Mutating a nanobody against a Xenorhabdus VRR-NUC protein

The target is a VRR-NUC domain-containing protein from Xenorhabdus.

Target sequence: MARTPESKVKEQVDSLLAHVGAYVLTPTTGGFGRSGHADKICCVPDKQGGQGSFLAVEVKAGKNKPTALQCRRLLSALNAGAYAAVVNETNLSVFQTWLDTIHNGTLDGPRYLLPKGITLSVNTKVGR

Starting nanobody, numbered sequentially along the chain: EVQLVESGGGLVQAGGSLRLSCVASGITLEYYSLAWYRQPPGNERDWVATILLDYTGYADSVKGRFTVSRDNAKNTLYLQMNSLEPEDTATYYCWDDDDNIWGQGTLVTVSS

Co-folded model of the target and the binder:
Amino acid sequence: MARTPESKVKEQVDSLLAHVGAYVLTPTTGGFGRSGHADKICCVPDKQGGQGSFLAVEVKAGKNKPTALQCRRLLSALNAGAYAAVVNETNLSVFQTWLDTIHNGTLDGPRYLLPKGITLSVNTKVGR
Amino acid sequence: EVQLVESGGGLVQAGGSLRLSCVASGITLEYYSLAWYRQPPGNERDWVATILLDYTGYADSVKGRFTVSRDNAKNTLYLQMNSLEPEDTATYYCWDDDDNIWGQGTLVTVSS
């Protein structure tokens, strides 16, 4: 069975999440489900035993961008106090380091992570 | 080419306010992940604030005192700094995260 480029990134993301002991839910859409939610919904444990951190992860391959709906979902998570990431082949190592800082409680930076060269829009068909 | 130009720095007494501006050319700022960083004398650059679409985030040390905003019509990023403290003394940089482009910086000095 051939793996797609995106499924390869998803497997690597799963491995990194398991490494920090995250509780991971991989949402599926069966019949009546909603589209646009993140590929992974996670709770990242605090290494010191404190409260875990909610993390939404959207996985992409190559230069593919989140859809407008996916962007709105990620922003909604951020505005609710969550962490959010878009991960592709180019930022897996950065994602690993960023994830470790969340787990260790040492993050000094934004609660989101994007691959370089990926811009976001909540509007469809933005002329840019 | 992308260029970011900061302005608005200067000398201010503790408790005072300043507004920094970052004018961009070569990009439409609305869609970009943008941030302010600062480099205190003799120290590393520290994250200050970020803006992504309608989301804003702040370092704990500035939360409640600083406000990041964007004027899309002027293609300008702002940092409103209130209740300034001597520890806020630094060169302030705007940063285009998407392109990894920095401005040249603007110096803020807060006297006690």

All structures and effects on binding described here are computed predictions, not laboratory measurements.

The first design changes D to H at position 97, in the binder's CDR3, where the aspartate makes a salt bridge and a backbone hydrogen bond with target K116. The mutation decreases predicted affinity, so the starting nanobody remains the running best. The histidine rests against target L114, while binder Y31, Y32 and L52 lose contacts. The new packing probably does not repay those losses and the broken charge pair.

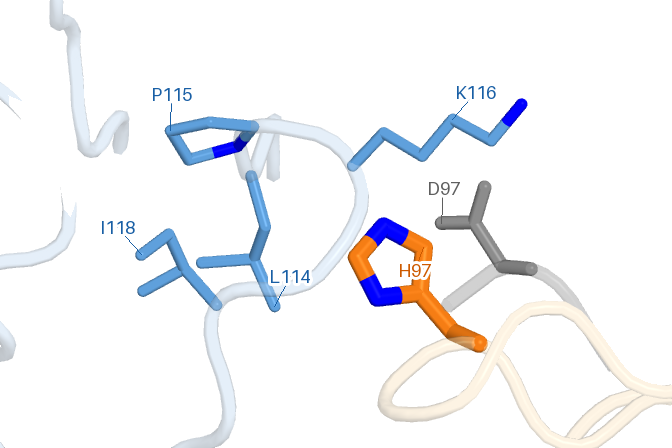
D to H at position 97 near target L114 and K116, with the old side chain gray, the new one orange and target residues blue. Each close-up shows one of several predicted models, with close polar atoms joined by dashes; the text counts only contacts that most of the models share.

Next comes L to F at position 53, in CDR2, where the leucine lies against target L75 and L120. This swap is expected to leave a far weaker binder. No reliable bound arrangement emerges, so I can only suspect that the ring is too bulky for this hydrophobic patch.

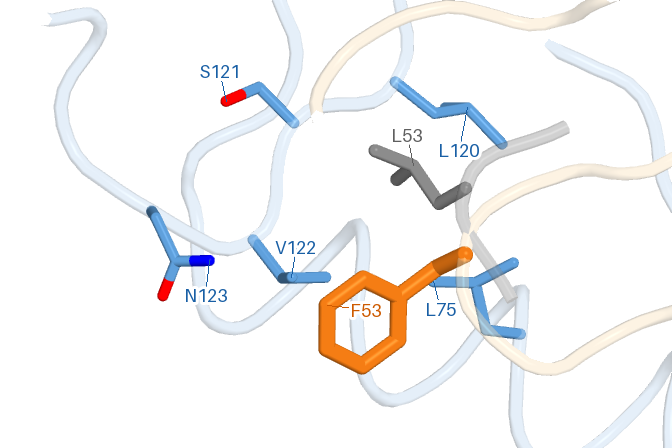
L to F at position 53, with target L75, L120 and V122.

Y to I at position 55 is paired with D to E at position 97. The CDR2 tyrosine touches target L78, R111 and Y112 and hydrogen bonds to R111, while the aspartate pairs with K116. With both introduced, predicted affinity falls sharply. The binder's placement becomes uncertain, and either the missing ring or the longer acid could be responsible.

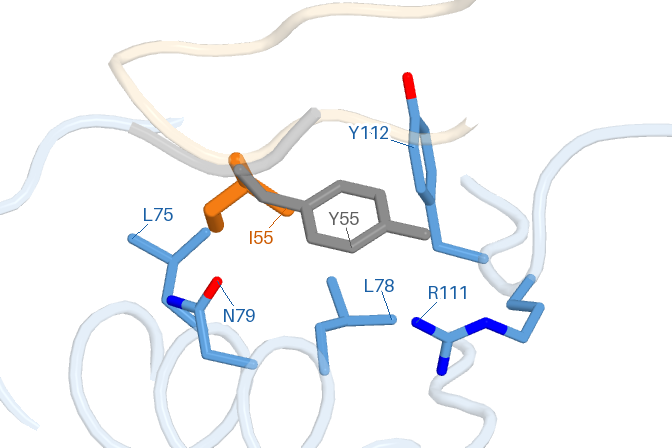
Y to I at position 55, overlaid on the earlier pose, near target L78, R111 and Y112.

In CDR1, S to G at position 33 removes a side chain that touches and hydrogen bonds to target Y112. This boosts predicted binding, and the design becomes the running best. The glycine only grazes Y112, and binder D98 loses its backbone-to-backbone hydrogen bond with target G117, so the contacts do not explain the gain.

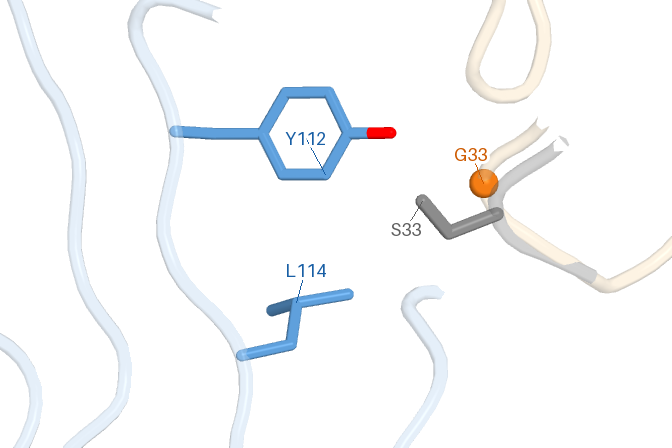
S to G at position 33, with target Y112 and L114.

On that background come I to P at position 27, L to G at position 52 and D to N at position 97. Binder I27 has no steady partner, L52 sits against target Y112 and L120, and D97 now just brushes target L114. The combination greatly decreases predicted affinity and yields no dependable complex. Losing the leucine's hydrophobic surface is a plausible cause, though the mutations cannot be separated.

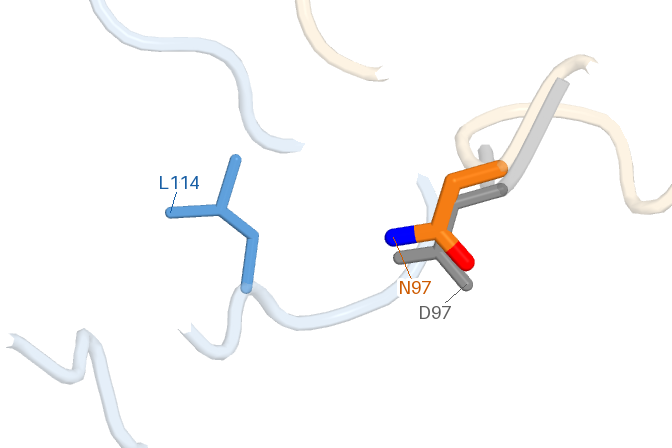
D to N at position 97, overlaid on the earlier pose, beside target L114.

Another design combines Y to N at position 55 with D to Y at position 98. In the running best, the tyrosine lies against target L78, N79 and Y112, and the aspartate hydrogen bonds to the backbone of target G117. These swaps are predicted to leave a much weaker binder, with no settled position on the target. Either lost interaction might matter.

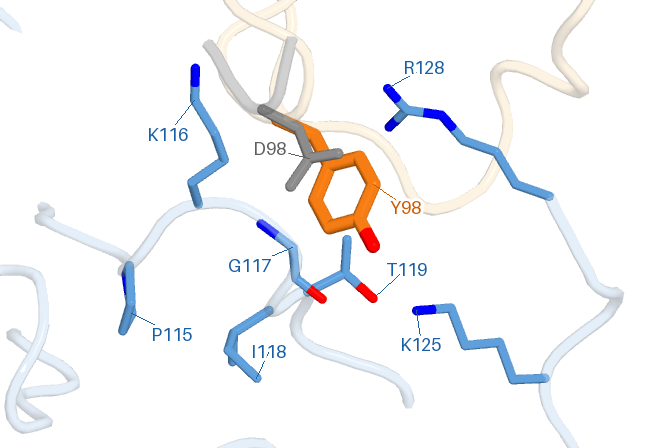
D to Y at position 98, overlaid on the earlier pose, near target K116, G117 and T119.

D to H at position 97 returns, now alongside G33, where the aspartate only skims target L114. With it introduced, computed affinity falls. The histidine contacts target L114 and hydrogen bonds to the backbone of L114 and P115, but binder W47 loses its packing against target D108. Accommodating the ring may disturb the fit elsewhere.

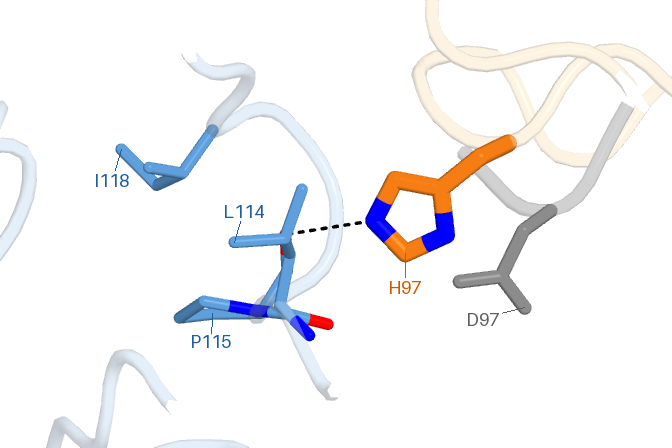
D to H at position 97, with target L114, P115 and I118.

Back in CDR2, D to T at position 54 accompanies Y to T at position 55. The aspartate hydrogen bonds to target N79, and the tyrosine covers target L78, N79 and Y112. The pair strongly reduces modelled binding, and there is no trustworthy complex to inspect. Short, branched threonines may be unable to reach the same partners.

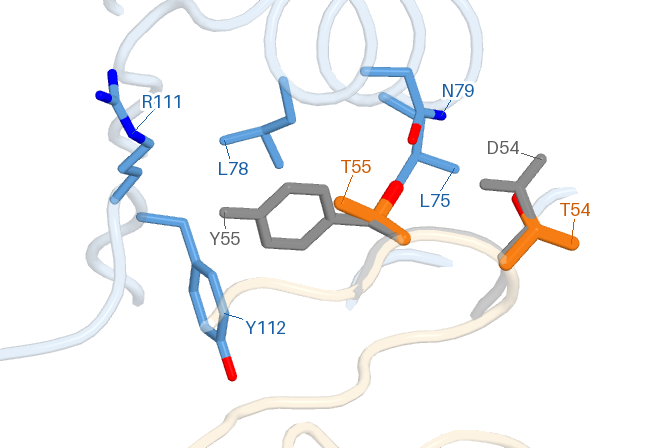
D to T at position 54 and Y to T at position 55, overlaid on the earlier pose, near target L78, N79 and Y112.

L to D at position 52 replaces the leucine that meets target Y112 and L120. This mutation greatly decreases predicted affinity, leaving the binding geometry unresolved. The likely reason is that a carboxylate is costly to strip of water and gains little from aromatic and aliphatic neighbours.

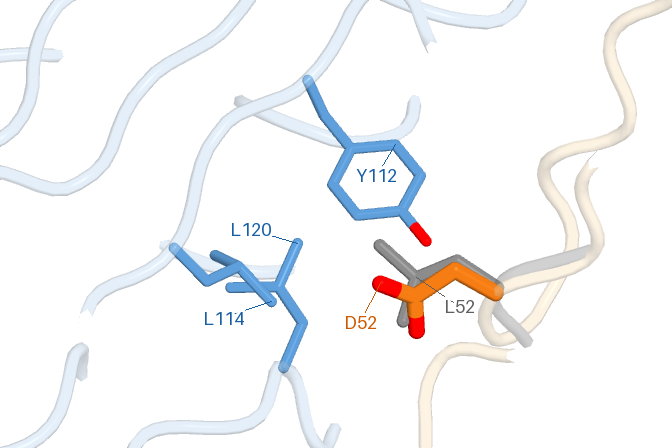
L to D at position 52, overlaid on the earlier pose, with target Y112, L114 and L120.

The next design carries Y to L at position 32, Y to K at position 55 and D to N at position 97. On the target, the first tyrosine touches T119, the second touches L78, N79 and Y112, and the aspartate grazes L114. The swaps are expected to leave a far weaker binder, and it cannot be placed with confidence. Replacing binder Y55 again looks suspicious, but its effect is not isolated.

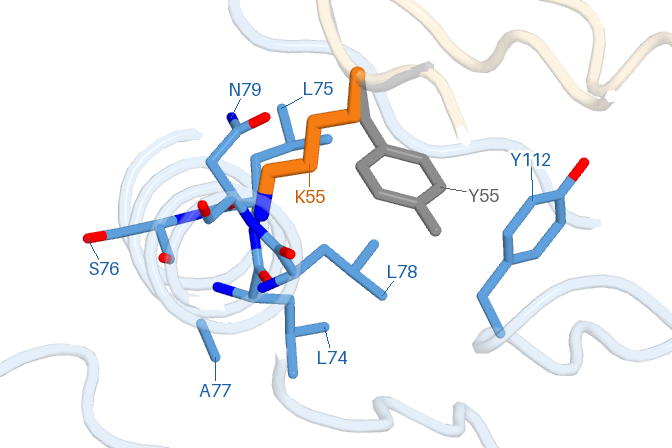
Y to K at position 55, overlaid on the earlier pose, near target L78, N79 and Y112.

L to K at position 52 and L to I at position 53 alter neighbouring leucines that together contact target L75, Y112 and L120. With these introduced, predicted affinity falls steeply, and no clear binding mode remains. A charge at 52 is probably unwelcome here, as with aspartate, although isoleucine's different branching could contribute.

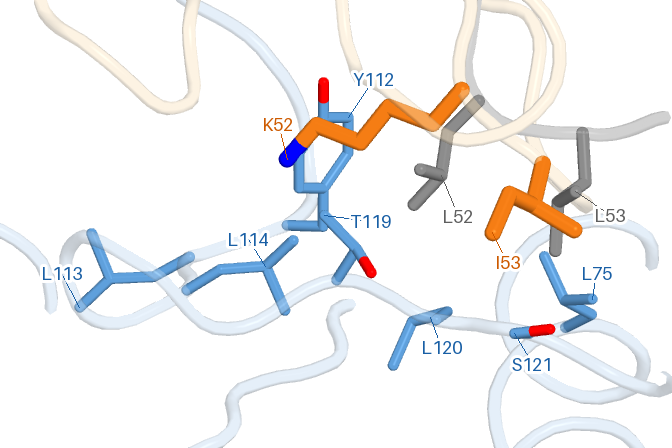
L to K at position 52 and L to I at position 53, overlaid on the earlier pose, with target L75, Y112 and L120.

Then come L to P at position 52, D to E at position 54 and D to R at position 98. The leucine's target partners are Y112 and L120, and the aspartates bond to N79 and G117 respectively. Together the mutations severely reduce computed binding. No convincing complex forms in the prediction; proline may distort CDR2, but any of the three could be at fault.

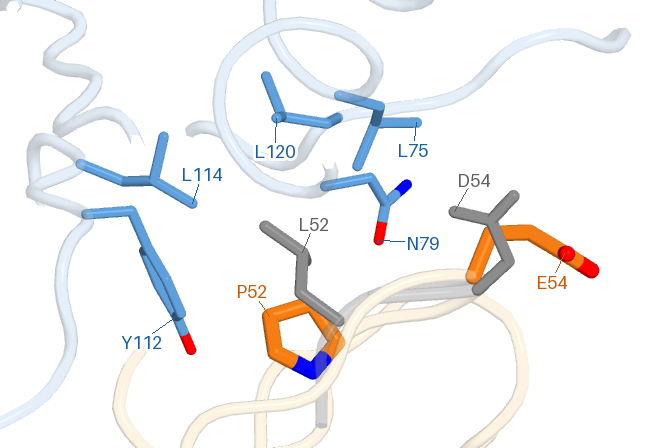
L to P at position 52 and D to E at position 54, overlaid on the earlier pose, near target N79, Y112 and L120.

G to M at position 33 puts a long side chain where glycine scarcely reaches target Y112. The mutation leaves predicted affinity about the same, so the running best keeps glycine. The binder shifts, and methionine nestles against target Y112 and L120, with a backbone-to-backbone hydrogen bond to L120. Binder Y31, L53 and Y55 gain contacts while Y32 and W47 lose some, and these effects may cancel. Small size alone therefore seems not to explain glycine's advantage over serine.

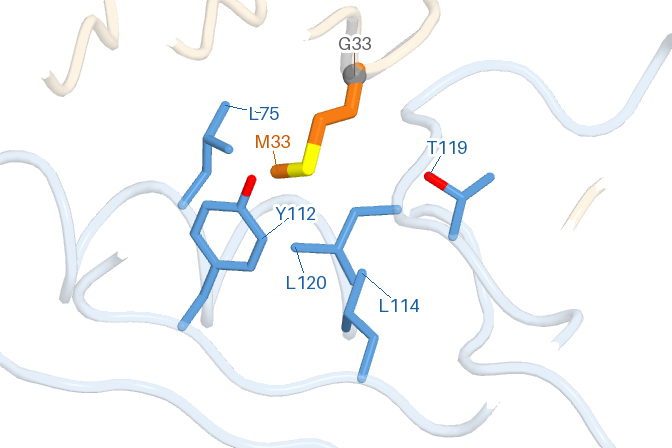
G to M at position 33, with the old binder overlaid on the new pose, near target Y112 and L120.

Another design brings Y to D at position 31, G to Q at position 57 and D to N at position 98. The tyrosine lightly touches target T119 and L120, the glycine has no steady contact, and the aspartate bonds to the backbone of target G117. These swaps are predicted to leave a stronger binder, which becomes the running best. Binder Q57 lies along target P110 and R111 and hydrogen bonds to the backbone of G109 and R111. Binder N98 bonds to the backbone of target G117 and I118 and touches T119, while binder D31 stays marginal. Target D108 loses both its contact with binder W47 and its like-charge approach to binder D46. Amides can donate and accept hydrogen bonds, which may suit this exposed loop backbone, but no single mutation can be credited.

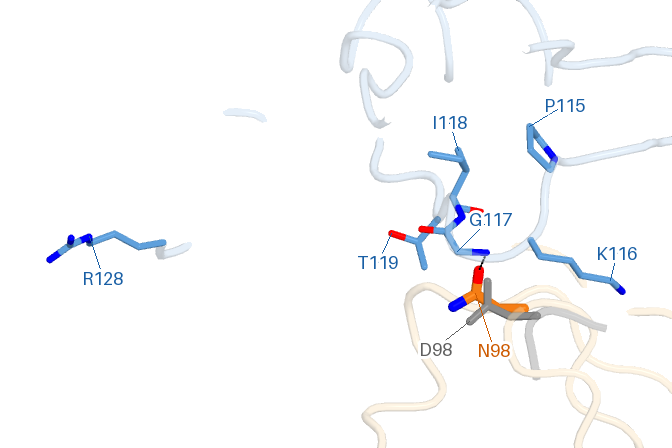
D to N at position 98, with target G117, I118 and T119.

From there, L to P at position 53 replaces the leucine against target L75 and L120. With proline introduced, modelled affinity falls. It hardly reaches either partner, binder L52 loses target L120, and binder Y32 loses target T119. Taken with the phenylalanine result, this suggests the patch prefers leucine's particular reach and shape.

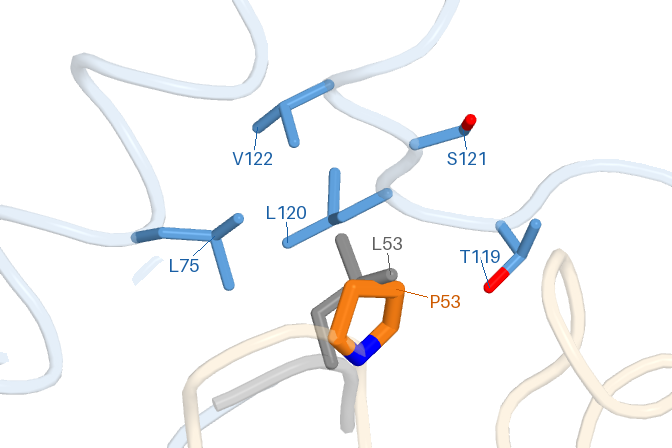
L to P at position 53, with target L75 and L120.

Y to H at position 32 is combined with D to H at position 97. The tyrosine contacts target T119, and in this running best the aspartate again forms a salt bridge with target K116. The pair boosts predicted binding and is kept. Binder H32 only brushes T119, while H97 settles against target Y112, L113 and L114 and hydrogen bonds to the L114 backbone. Binder T50 gains a hydrogen bond to target Y112, and binder W47 regains target D108, though binder D46 again approaches that acid. Since H97 alone was unfavourable twice, its broader fit here may depend on H32, the mutations at 31, 57 and 98, or both.

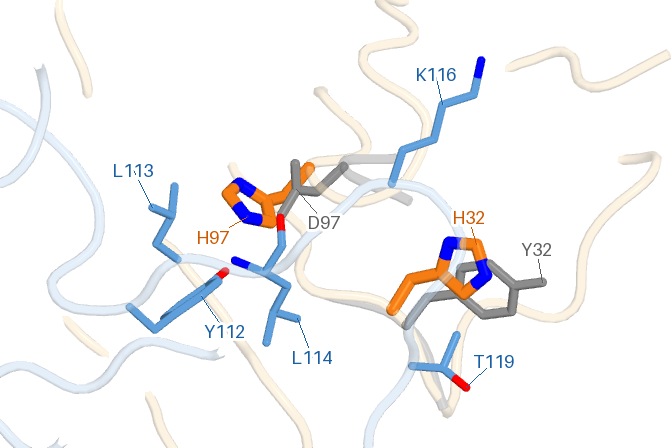
Y to H at position 32 and D to H at position 97, with target Y112, L113, L114 and T119.

That design is the best overall, with a confidently modelled interface and far stronger predicted binding than the start. It carries D31, H32, G33, Q57, H97 and N98.

Final sequence: EVQLVESGGGLVQAGGSLRLSCVASGITLEDHGLAWYRQPPGNERDWVATILLDYTQYADSVKGRFTVSRDNAKNTLYLQMNSLEPEDTATYYCWDHNDNIWGQGTLVTVSS

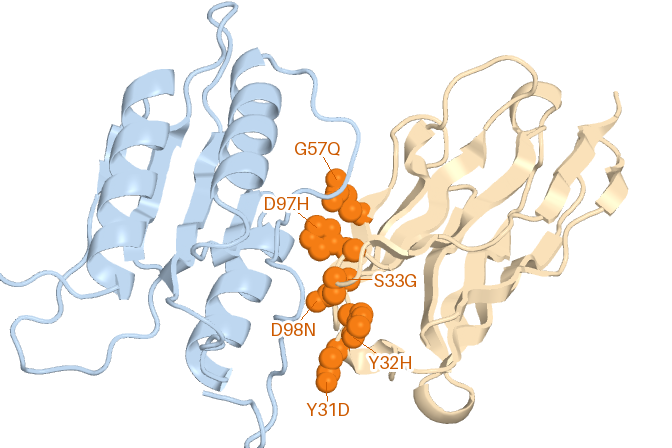
The whole final complex, with the target pale blue, the binder pale orange and side chains that differ from the start as orange spheres.

For this target, the predictions favor a hydrophobic CDR2 over target L75, L78, Y112 and L120. That means leucines at binder positions 52 and 53, and probably tyrosine at 55, though it was only replaced in combinations. Around them, binder W47 covers target D108 to P110, while binder T50 and D54 hydrogen bond to target Y112 and N79 respectively. The favored designs also offer amides at 57 and 98 to the target's loop backbone and have glycine at 33, where methionine does about as well. Histidine at 97 is favored only in the company of the other retained mutations. The predictions argue against charge, glycine or proline at 52, most directly aspartate, against phenylalanine or proline at 53, and against giving up the aromatic ring at 55.